Redesigning a minibinder against a bacterial peptidyl-prolyl cis-trans isomerase

The surface covered by the binder is a greasy, aromatic-lined hollow on a bacterial peptidyl-prolyl cis-trans isomerase, an enzyme that helps proteins fold by rotating the peptide bond before proline. Around the hollow lie flexible loops, exposed backbone and a few charged side chains. The binder is an 89-residue minibinder with helices and a small sheet. The structures and outcomes below come from computed predictions of the interface, not from measured binding.

Target sequence: MSAKADGERFLAENAKQEGVQVTPSGLQYTVIQEGNGPKPSASDVVEVHYHGTFINNKTFDSSYNRGQPASFPLNDVIPGWTEGLQLMSVGSIYKFFIPPHLAYGERGVPGAIPPDSVLIFEVELLAIK
Starting binder sequence: MTELERKRNELAQKELDKGNVSVGIAKEKDDKGEDEYLANVLAGAEAFVLKISKEDYEFLKKNEKDAIKYLKKVMKKHGLTMSNFEFYR

Here is the predicted structure of the unmutated complex.
Amino acid sequence: MSAKADGERFLAENAKQEGVQVTPSGLQYTVIQEGNGPKPSASDVVEVHYHGTFINNKTFDSSYNRGQPASFPLNDVIPGWTEGLQLMSVGSIYKFFIPPHLAYGERGVPGAIPPDSVLIFEVELLAIK
Amino acid sequence: MTELERKRNELAQKELDKGNVSVGIAKEKDDKGEDEYLANVLAGAEAFVLKISKEDYEFLKKNEKDAIKYLKKVMKKHGLTMSNFEFYR
């Protein structure tokens, strides 16, 4: 069974789990903690903590492991983040389950993200800069 | 504003300078079936890839425990910044 098929199976089963929301794009998420601040727009720079894993729970990147929040222009990240973080108020922690077409697709990132990877991100939105 | 790419690369450079990135390497086959050597930088939901020489690949491979430091050395040797990386989406 291919990594693509494994990811498709994971997302199909995950969509059935309690608390999981699925958007029209196919992005899936749960709310871990809801904040009460403003929501960013696509043109904002956001400051976050994040923890990224594959469906087998192997970590590929984490700002928590480095102890430093990171900042990104929201309109210049993978599409799943661009859409997903606009759902979040400042102070929120969401968990995103991002299909490959909203991440790095069949191209992947050589040496870091295999082709057709589902990416799982826990994201804490700390600020809109 | 139309300068989004410059701003992205400037922010990525700041994160690299702080060590707030993940760095890796890869050996792959190009379109002609020949070896191609690559370095990657991950910064959250952004990814950057640089084609490097076999010599630089072997240098980085030997020094994986301090990948950020040694990638910076390779970049300095060649006069490179994050603007020289290909941005992946």

On the target, F72, V77, I78, W81 and Y104 form much of the hollow. D76 puts negative charge on one side, R107 puts positive charge on another, and P110 sits in a loop nearby. In the starting design, the binder's A45 loop sat over the hollow, helix 1 ran past N75 and D76, and strands 1, 2 and 4 met the loop around P110. This design was the first parent.

The first variant changed L to R at position 42, in strand 2. The modelled interaction got weaker, and the parent stayed. L42 had rested on the target's D61 and A112. R42 kept A112 and hydrogen-bonded to the backbone of F60, but lost its packing against D61. Probably the new bond did not repay the cost of placing a large charged group where a greasy one had been.

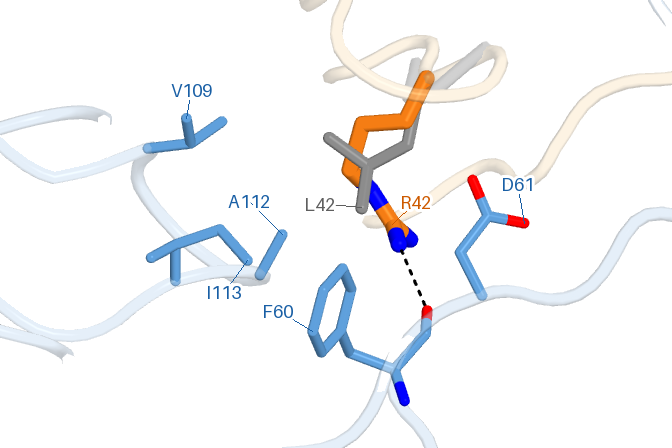
Close-up of L42R, with the old side chain in gray, the new one in orange and target residues including F60, D61 and A112 in blue. Each close-up shows one of several predicted models, with close polar atoms joined by dashes; the text counts only contacts that most of the models share.

Next came K to L at position 18, near the end of helix 1. The modelled interaction was essentially unchanged, so the edit was not kept. Both side chains made only slight contact with the target's Q68, which suggests that this spot is too peripheral for the swap to matter.

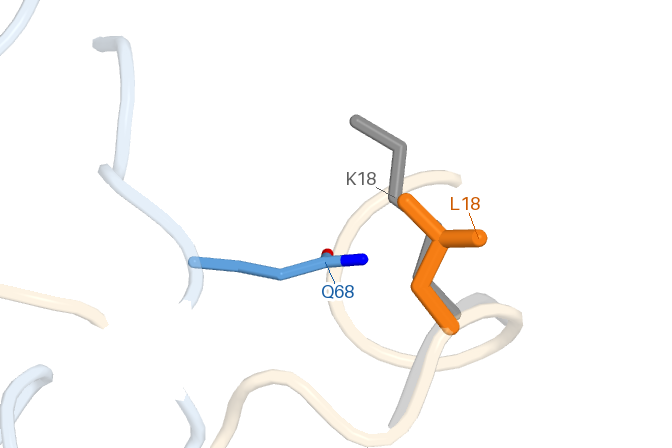
Close-up of K18L beside the target's Q68.

Two edits were then made together: L to V at position 4 in helix 1, and A to M at position 26 in strand 1. The modelled interaction weakened, and neither edit was carried forward. V4 still touched the target's N75 and D76. M26 moved from P110 to G111, while the binder's E28 lost its own contact with P110. The longer methionine may have disturbed the fit around P110, though the pair cannot be separated.

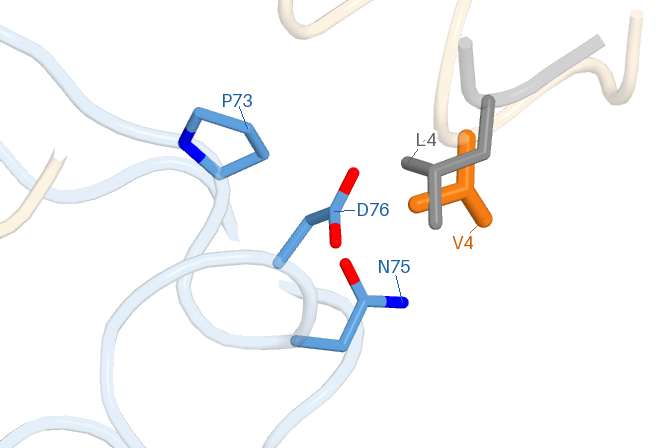
Close-up of L4V near the target's P73, N75 and D76.

The variant with F to M at position 87, in strand 4, left the modelled interaction about where it was, and the parent stood. Either side chain lay against the target's D76, although L4 lost its contact with N75. Both residues are sizeable and nonpolar, which may be why the exchange made little difference.

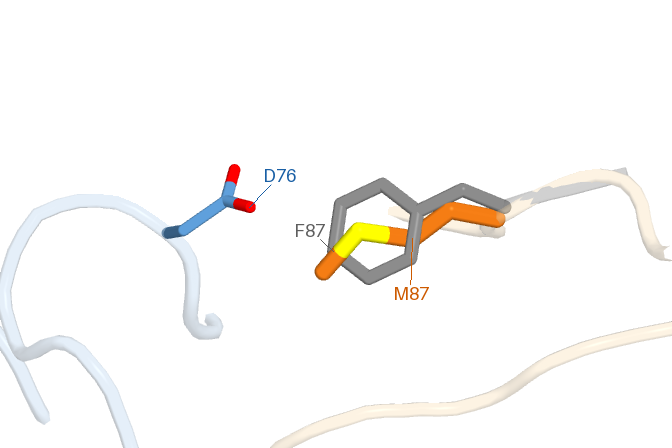
Close-up of F87M beside the target's D76.

At position 45, in the loop over the hollow, A was changed to P. The modelled interaction got stronger, and P45 entered the parent. A45 had touched V77, I78 and W81 on the target. P45 touched F72, V77 and W81, kept the backbone-to-backbone bond with I78, and added a backbone hydrogen bond to Y104; A47 gained one to Y104 as well. Proline is larger than alanine yet still compact, and its ring stiffens the chain, which may suit this loop.

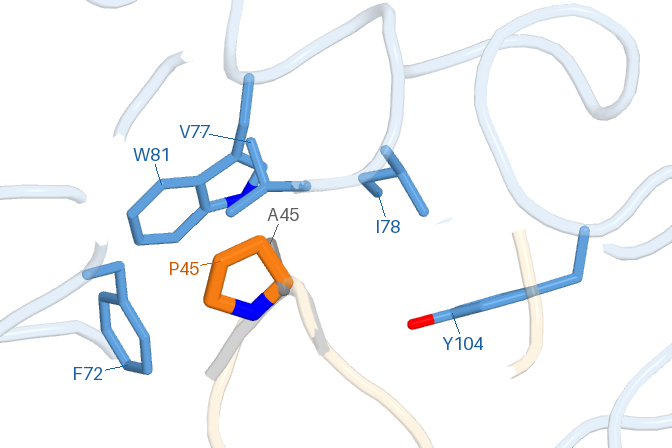
Close-up of A45P among the target's F72, V77, I78, W81 and Y104.

Position 18 was revisited with K to A. There was no real change in the modelled interaction, and K18 remained. A backbone hydrogen bond to the target's Q68 disappeared, leaving only a light touch. As with leucine here, the likeliest reading is that this edge contributes little.

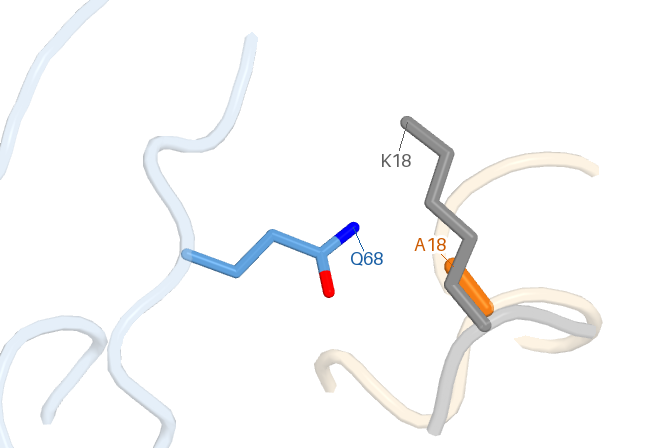
Close-up of K18A beside the target's Q68.

The next variant carried E to N at position 46, in strand 3. The modelled interaction held level, and E46 was retained. E46 had rested on the target's F72 and V77; the shorter N46 kept only V77, while the binder's R89 gained a hydrogen bond to V77's backbone. The lost and gained contacts may roughly cancel.

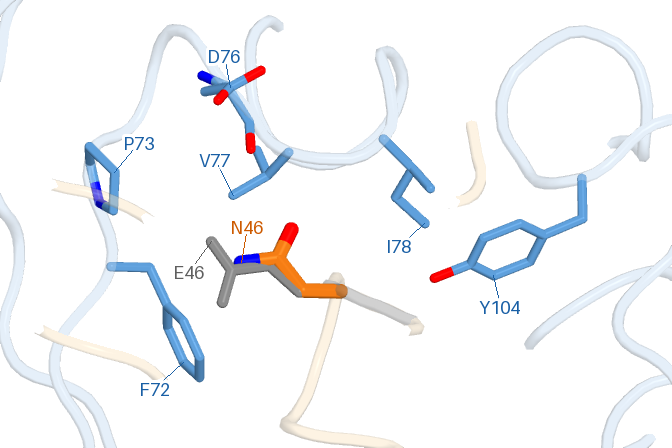
Close-up of E46N, with target residues including F72, D76 and V77.

Four edits followed at once: E to V at position 5, E to R at position 46, Y to P at position 88 and R to A at position 89. The modelled interaction became far weaker, and all four were dropped. R46 gained a salt bridge and a hydrogen bond at D76, but R89 gave up its own salt bridge there. Y88 had spread across Y104, R107, G108, V109 and P110, and P88 made only slight contact with that region. V5 lost a minor contact with D76, and L4 and E15 also let go of the target. Losing the broad tyrosine surface is a plausible cause, but the edits were not tested apart.

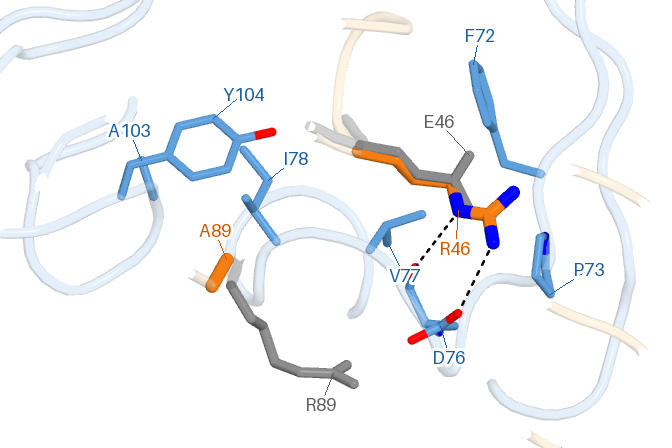
Close-up of E46R and R89A, with target residues including F72, D76, V77 and Y104.

Another pair joined L to K at position 4 with E to Q at position 46. The modelled interaction got stronger, and both edits were carried into the parent. K4 stayed against the target's N75 and D76 and added a hydrogen bond to N75's backbone. Q46 kept F72 and V77 and gained a hydrogen bond to D76's backbone. Together the edits put a positive charge near acidic D76 and removed a negative one, a likely benefit that cannot be divided between them.

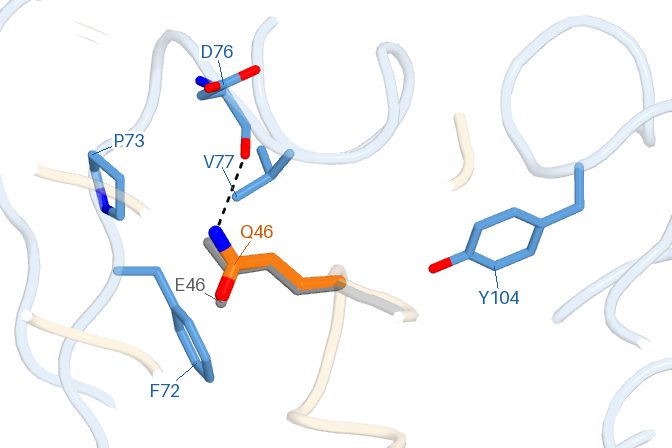
Close-up of E46Q, with the target's F72, P73, D76, V77 and Y104.

With K4, P45 and Q46 in the parent, F to L at position 59 was paired with R to A at position 89. The modelled interaction barely moved, and neither edit was kept. Residue 59, in helix 2, had no lasting contact with the target before or after. R89 lost its salt bridge with D76, while A89 settled against I78. That small nonpolar contact may have offset the lost charge pair.

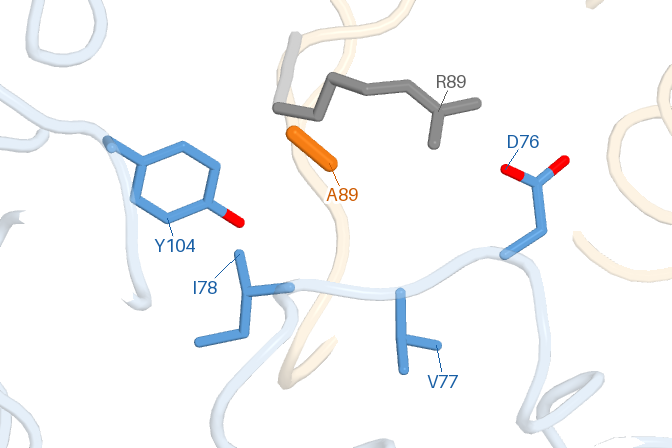
Close-up of R89A in the variant that also carried F59L, with the target's D76, V77, I78 and Y104.

R to A at position 89 was then tried alone. Again the modelled interaction was about the same, and R89 stayed in the parent. The D76 salt bridge gave way to contact with I78, and the binder's R8 lost its contact with P73. The salt bridge at this chain end seems to be worth little by itself, perhaps because it is exposed.

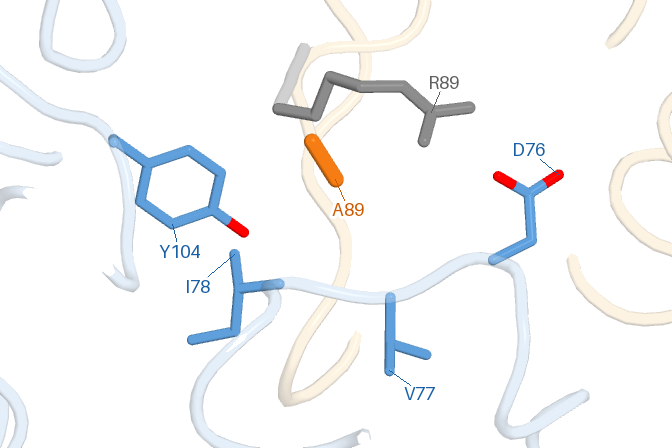
Close-up of R89A as a single edit, with the target's D76, V77, I78 and Y104.

In strand 2, N was changed to S at position 40. The modelled interaction showed no meaningful shift, and the edit was not adopted. Both side chains hydrogen-bonded to the backbone of the target's P110, and the binder's V49 gained contact with P110. Keeping a small polar group at this position probably preserved what mattered.

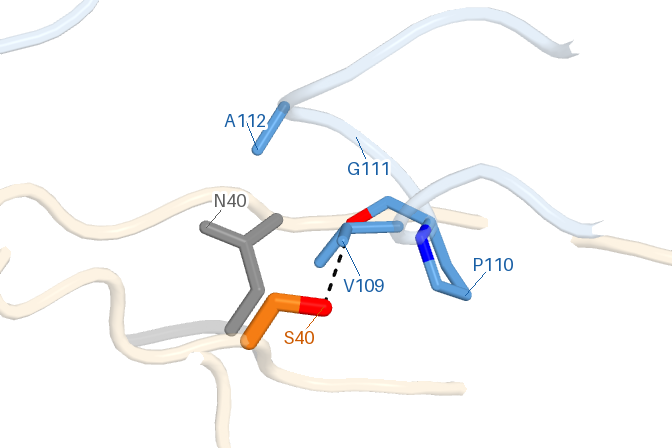
Close-up of N40S, with the target's V109, P110, G111 and A112.

The following variant combined A to V at position 43 with P to F at position 45. The modelled interaction got much weaker, and the parent kept A43 and P45. F45 still reached V77 and W81 and added F121, but it lost F72 and the backbone bond with I78. V43 touched less of the target than A43 had, and E15 lost its contacts with A70 and S71. Phenylalanine may be too bulky for this loop to keep its place, although V43 was changed too.

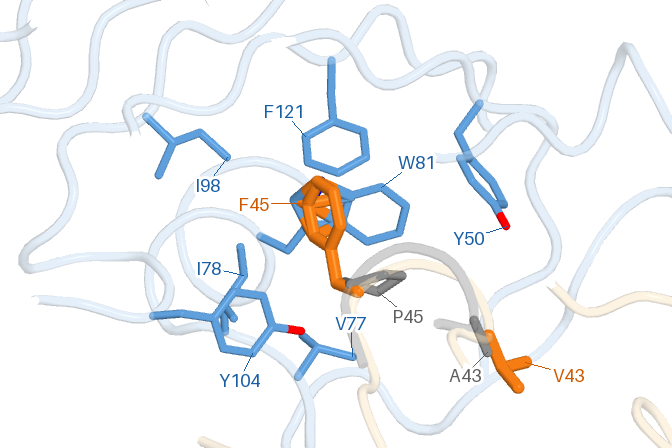
Close-up of P45F and A43V, with target residues including Y50, V77, W81 and F121.

P to I at position 45 was tested with A to Y at position 47, in strand 3. The modelled interaction dropped sharply, and both edits were set aside. I45 touched F72, V77, W81 and F121, while Y47 reached Y104, V109, A112 and I113. Yet the backbone bonds from position 45 to I78 and from position 47 to Y104 were gone. More nonpolar contact evidently did not compensate, perhaps because the added bulk pushed the backbone out of place.

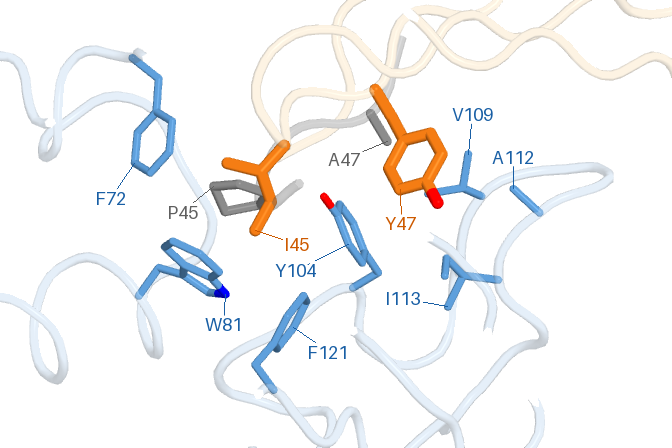
Close-up of P45I and A47Y, with target residues including F72, W81, Y104 and F121.

Four edits were combined next: K to E at position 7, E to Q at position 15, P to E at position 45 and A to V at position 47. The modelled interaction was far weaker, and none was carried forward. E45 sat near the like-charged D61 and lost both F72 and the bond to I78. V47 stayed on Y104 and V109 but lost its backbone bond to Y104. Q15 lost the contact with A70 and the hydrogen bond to S71's backbone, and E7 lost a slight touch on the target's V45. A negative charge in a greasy hollow near D61 is a likely problem, but not an isolated one.

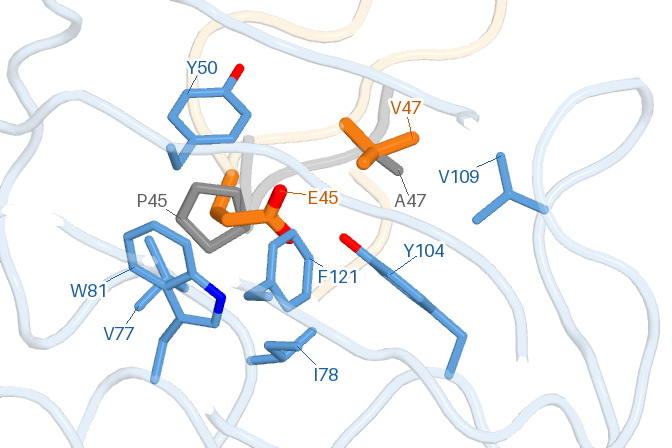
Close-up of P45E and A47V, with target residues including V77, I78, W81 and Y104.

Another group of four had L to K at position 11, A to Q at position 43, Y to R at position 88 and R to A at position 89. The modelled interaction strengthened, and all four joined the parent. K11 gave up nonpolar contact with the target's V45 and P73 for a hydrogen bond to S71's backbone. Q43 settled on A70 and F72. R88 kept Y104 and bonded to G108's backbone, despite sitting near the like-charged R107, and A89 rested on V77. K4 also formed a salt bridge with D76. The new polar contacts may explain the gain as a group; R89A alone had changed little.

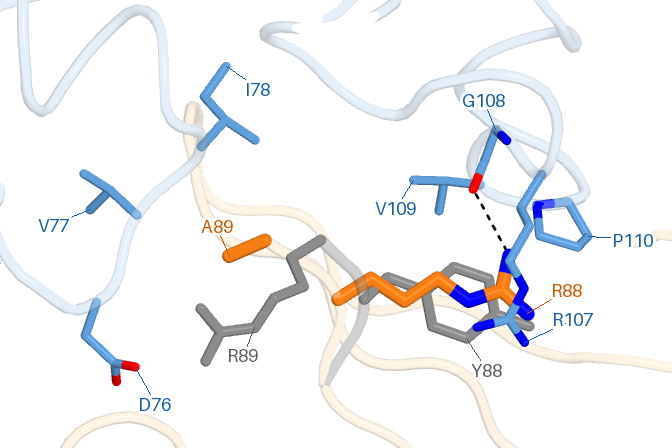
Close-up of Y88R and R89A, with target residues including V77, R107, G108 and V109.

Position 42 was tried again, this time with L to H. The modelled interaction stayed roughly level, and L42 was kept. L42 now leaned on the target's Y104; H42 instead met D61 and A112 and hydrogen-bonded to F60's backbone, while G44 lost a backbone bond to Y104. Histidine is smaller than arginine and less strongly charged, which may be why it was better tolerated.

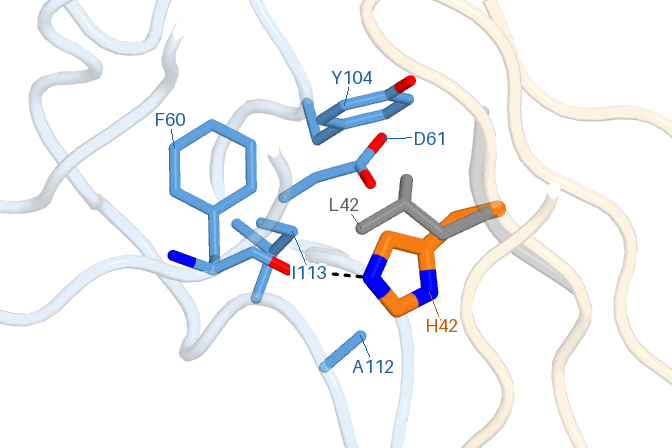
Close-up of L42H, with the target's F60, D61, Y104, A112 and I113.

A further set comprised K to R at position 4, K to H at position 11, G to E at position 19 and P to Y at position 45. The modelled interaction fell steeply, and the parent was left as it stood. R4 kept its bonds to N75 and D76, H11 kept its bond to S71's backbone, and E19 stayed peripheral. Y45 gained Y50 and A70 and held the backbone bond with I78, but lost its packing on I78 and its backbone bond to Y104. The bulk of tyrosine is a reasonable suspect, though the contacts do not settle the matter.

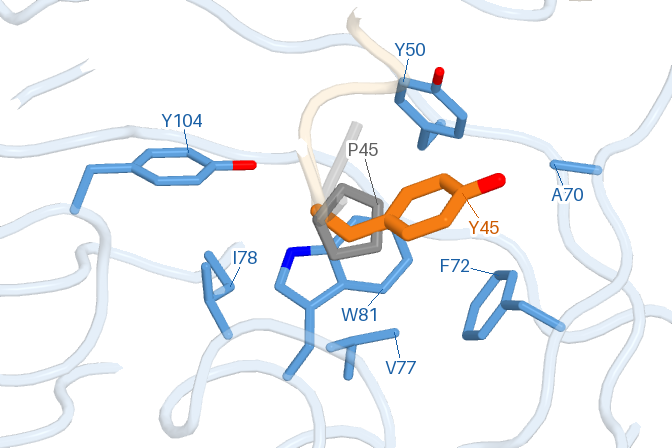
Close-up of P45Y, with target residues including Y50, F72, W81 and Y104.

That closed the series. The best design was the parent carrying K4, K11, Q43, P45, Q46, R88 and A89, and its modelled interaction was far stronger than that of the starting design.

Final binder sequence: MTEKERKRNEKAQKELDKGNVSVGIAKEKDDKGEDEYLANVLQGPQAFVLKISKEDYEFLKKNEKDAIKYLKKVMKKHGLTMSNFEFRA

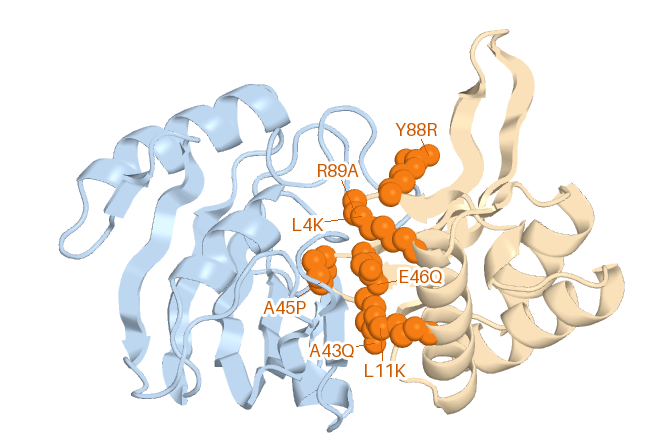
The whole final complex, with the target in pale blue, the binder in pale orange and the side chains that differ from the start shown as orange spheres.

The predictions favor a binder that places a compact loop over the target's hollow. Position 45 carries the clearest lesson: proline improved on alanine in a single edit, whereas F, I, E and Y all appeared in much weaker variants, always alongside other edits. Bulk or negative charge there is best avoided, as is enlarging A47, though the evidence on A47 is also mixed with other changes. Position 42 favors leucine, tolerates histidine and disfavors arginine.

Near D76, the predictions favor lysine at position 4 and an uncharged polar residue at position 46; glutamine there came with the gain, while asparagine alone was neutral. K11, Q43 and R88 arrived together, so their separate worth is unknown. At position 40, a small polar side chain that can bond to P110's backbone appears sufficient. Positions 18, 59, 87 and 89 tolerated the changes tried and look like poor places to seek large gains. N20, S22 and E86 keep polar or charged contacts with R66, D61 and R107 in the final model, but they were never varied, so keeping them is a cautious choice, not a tested rule.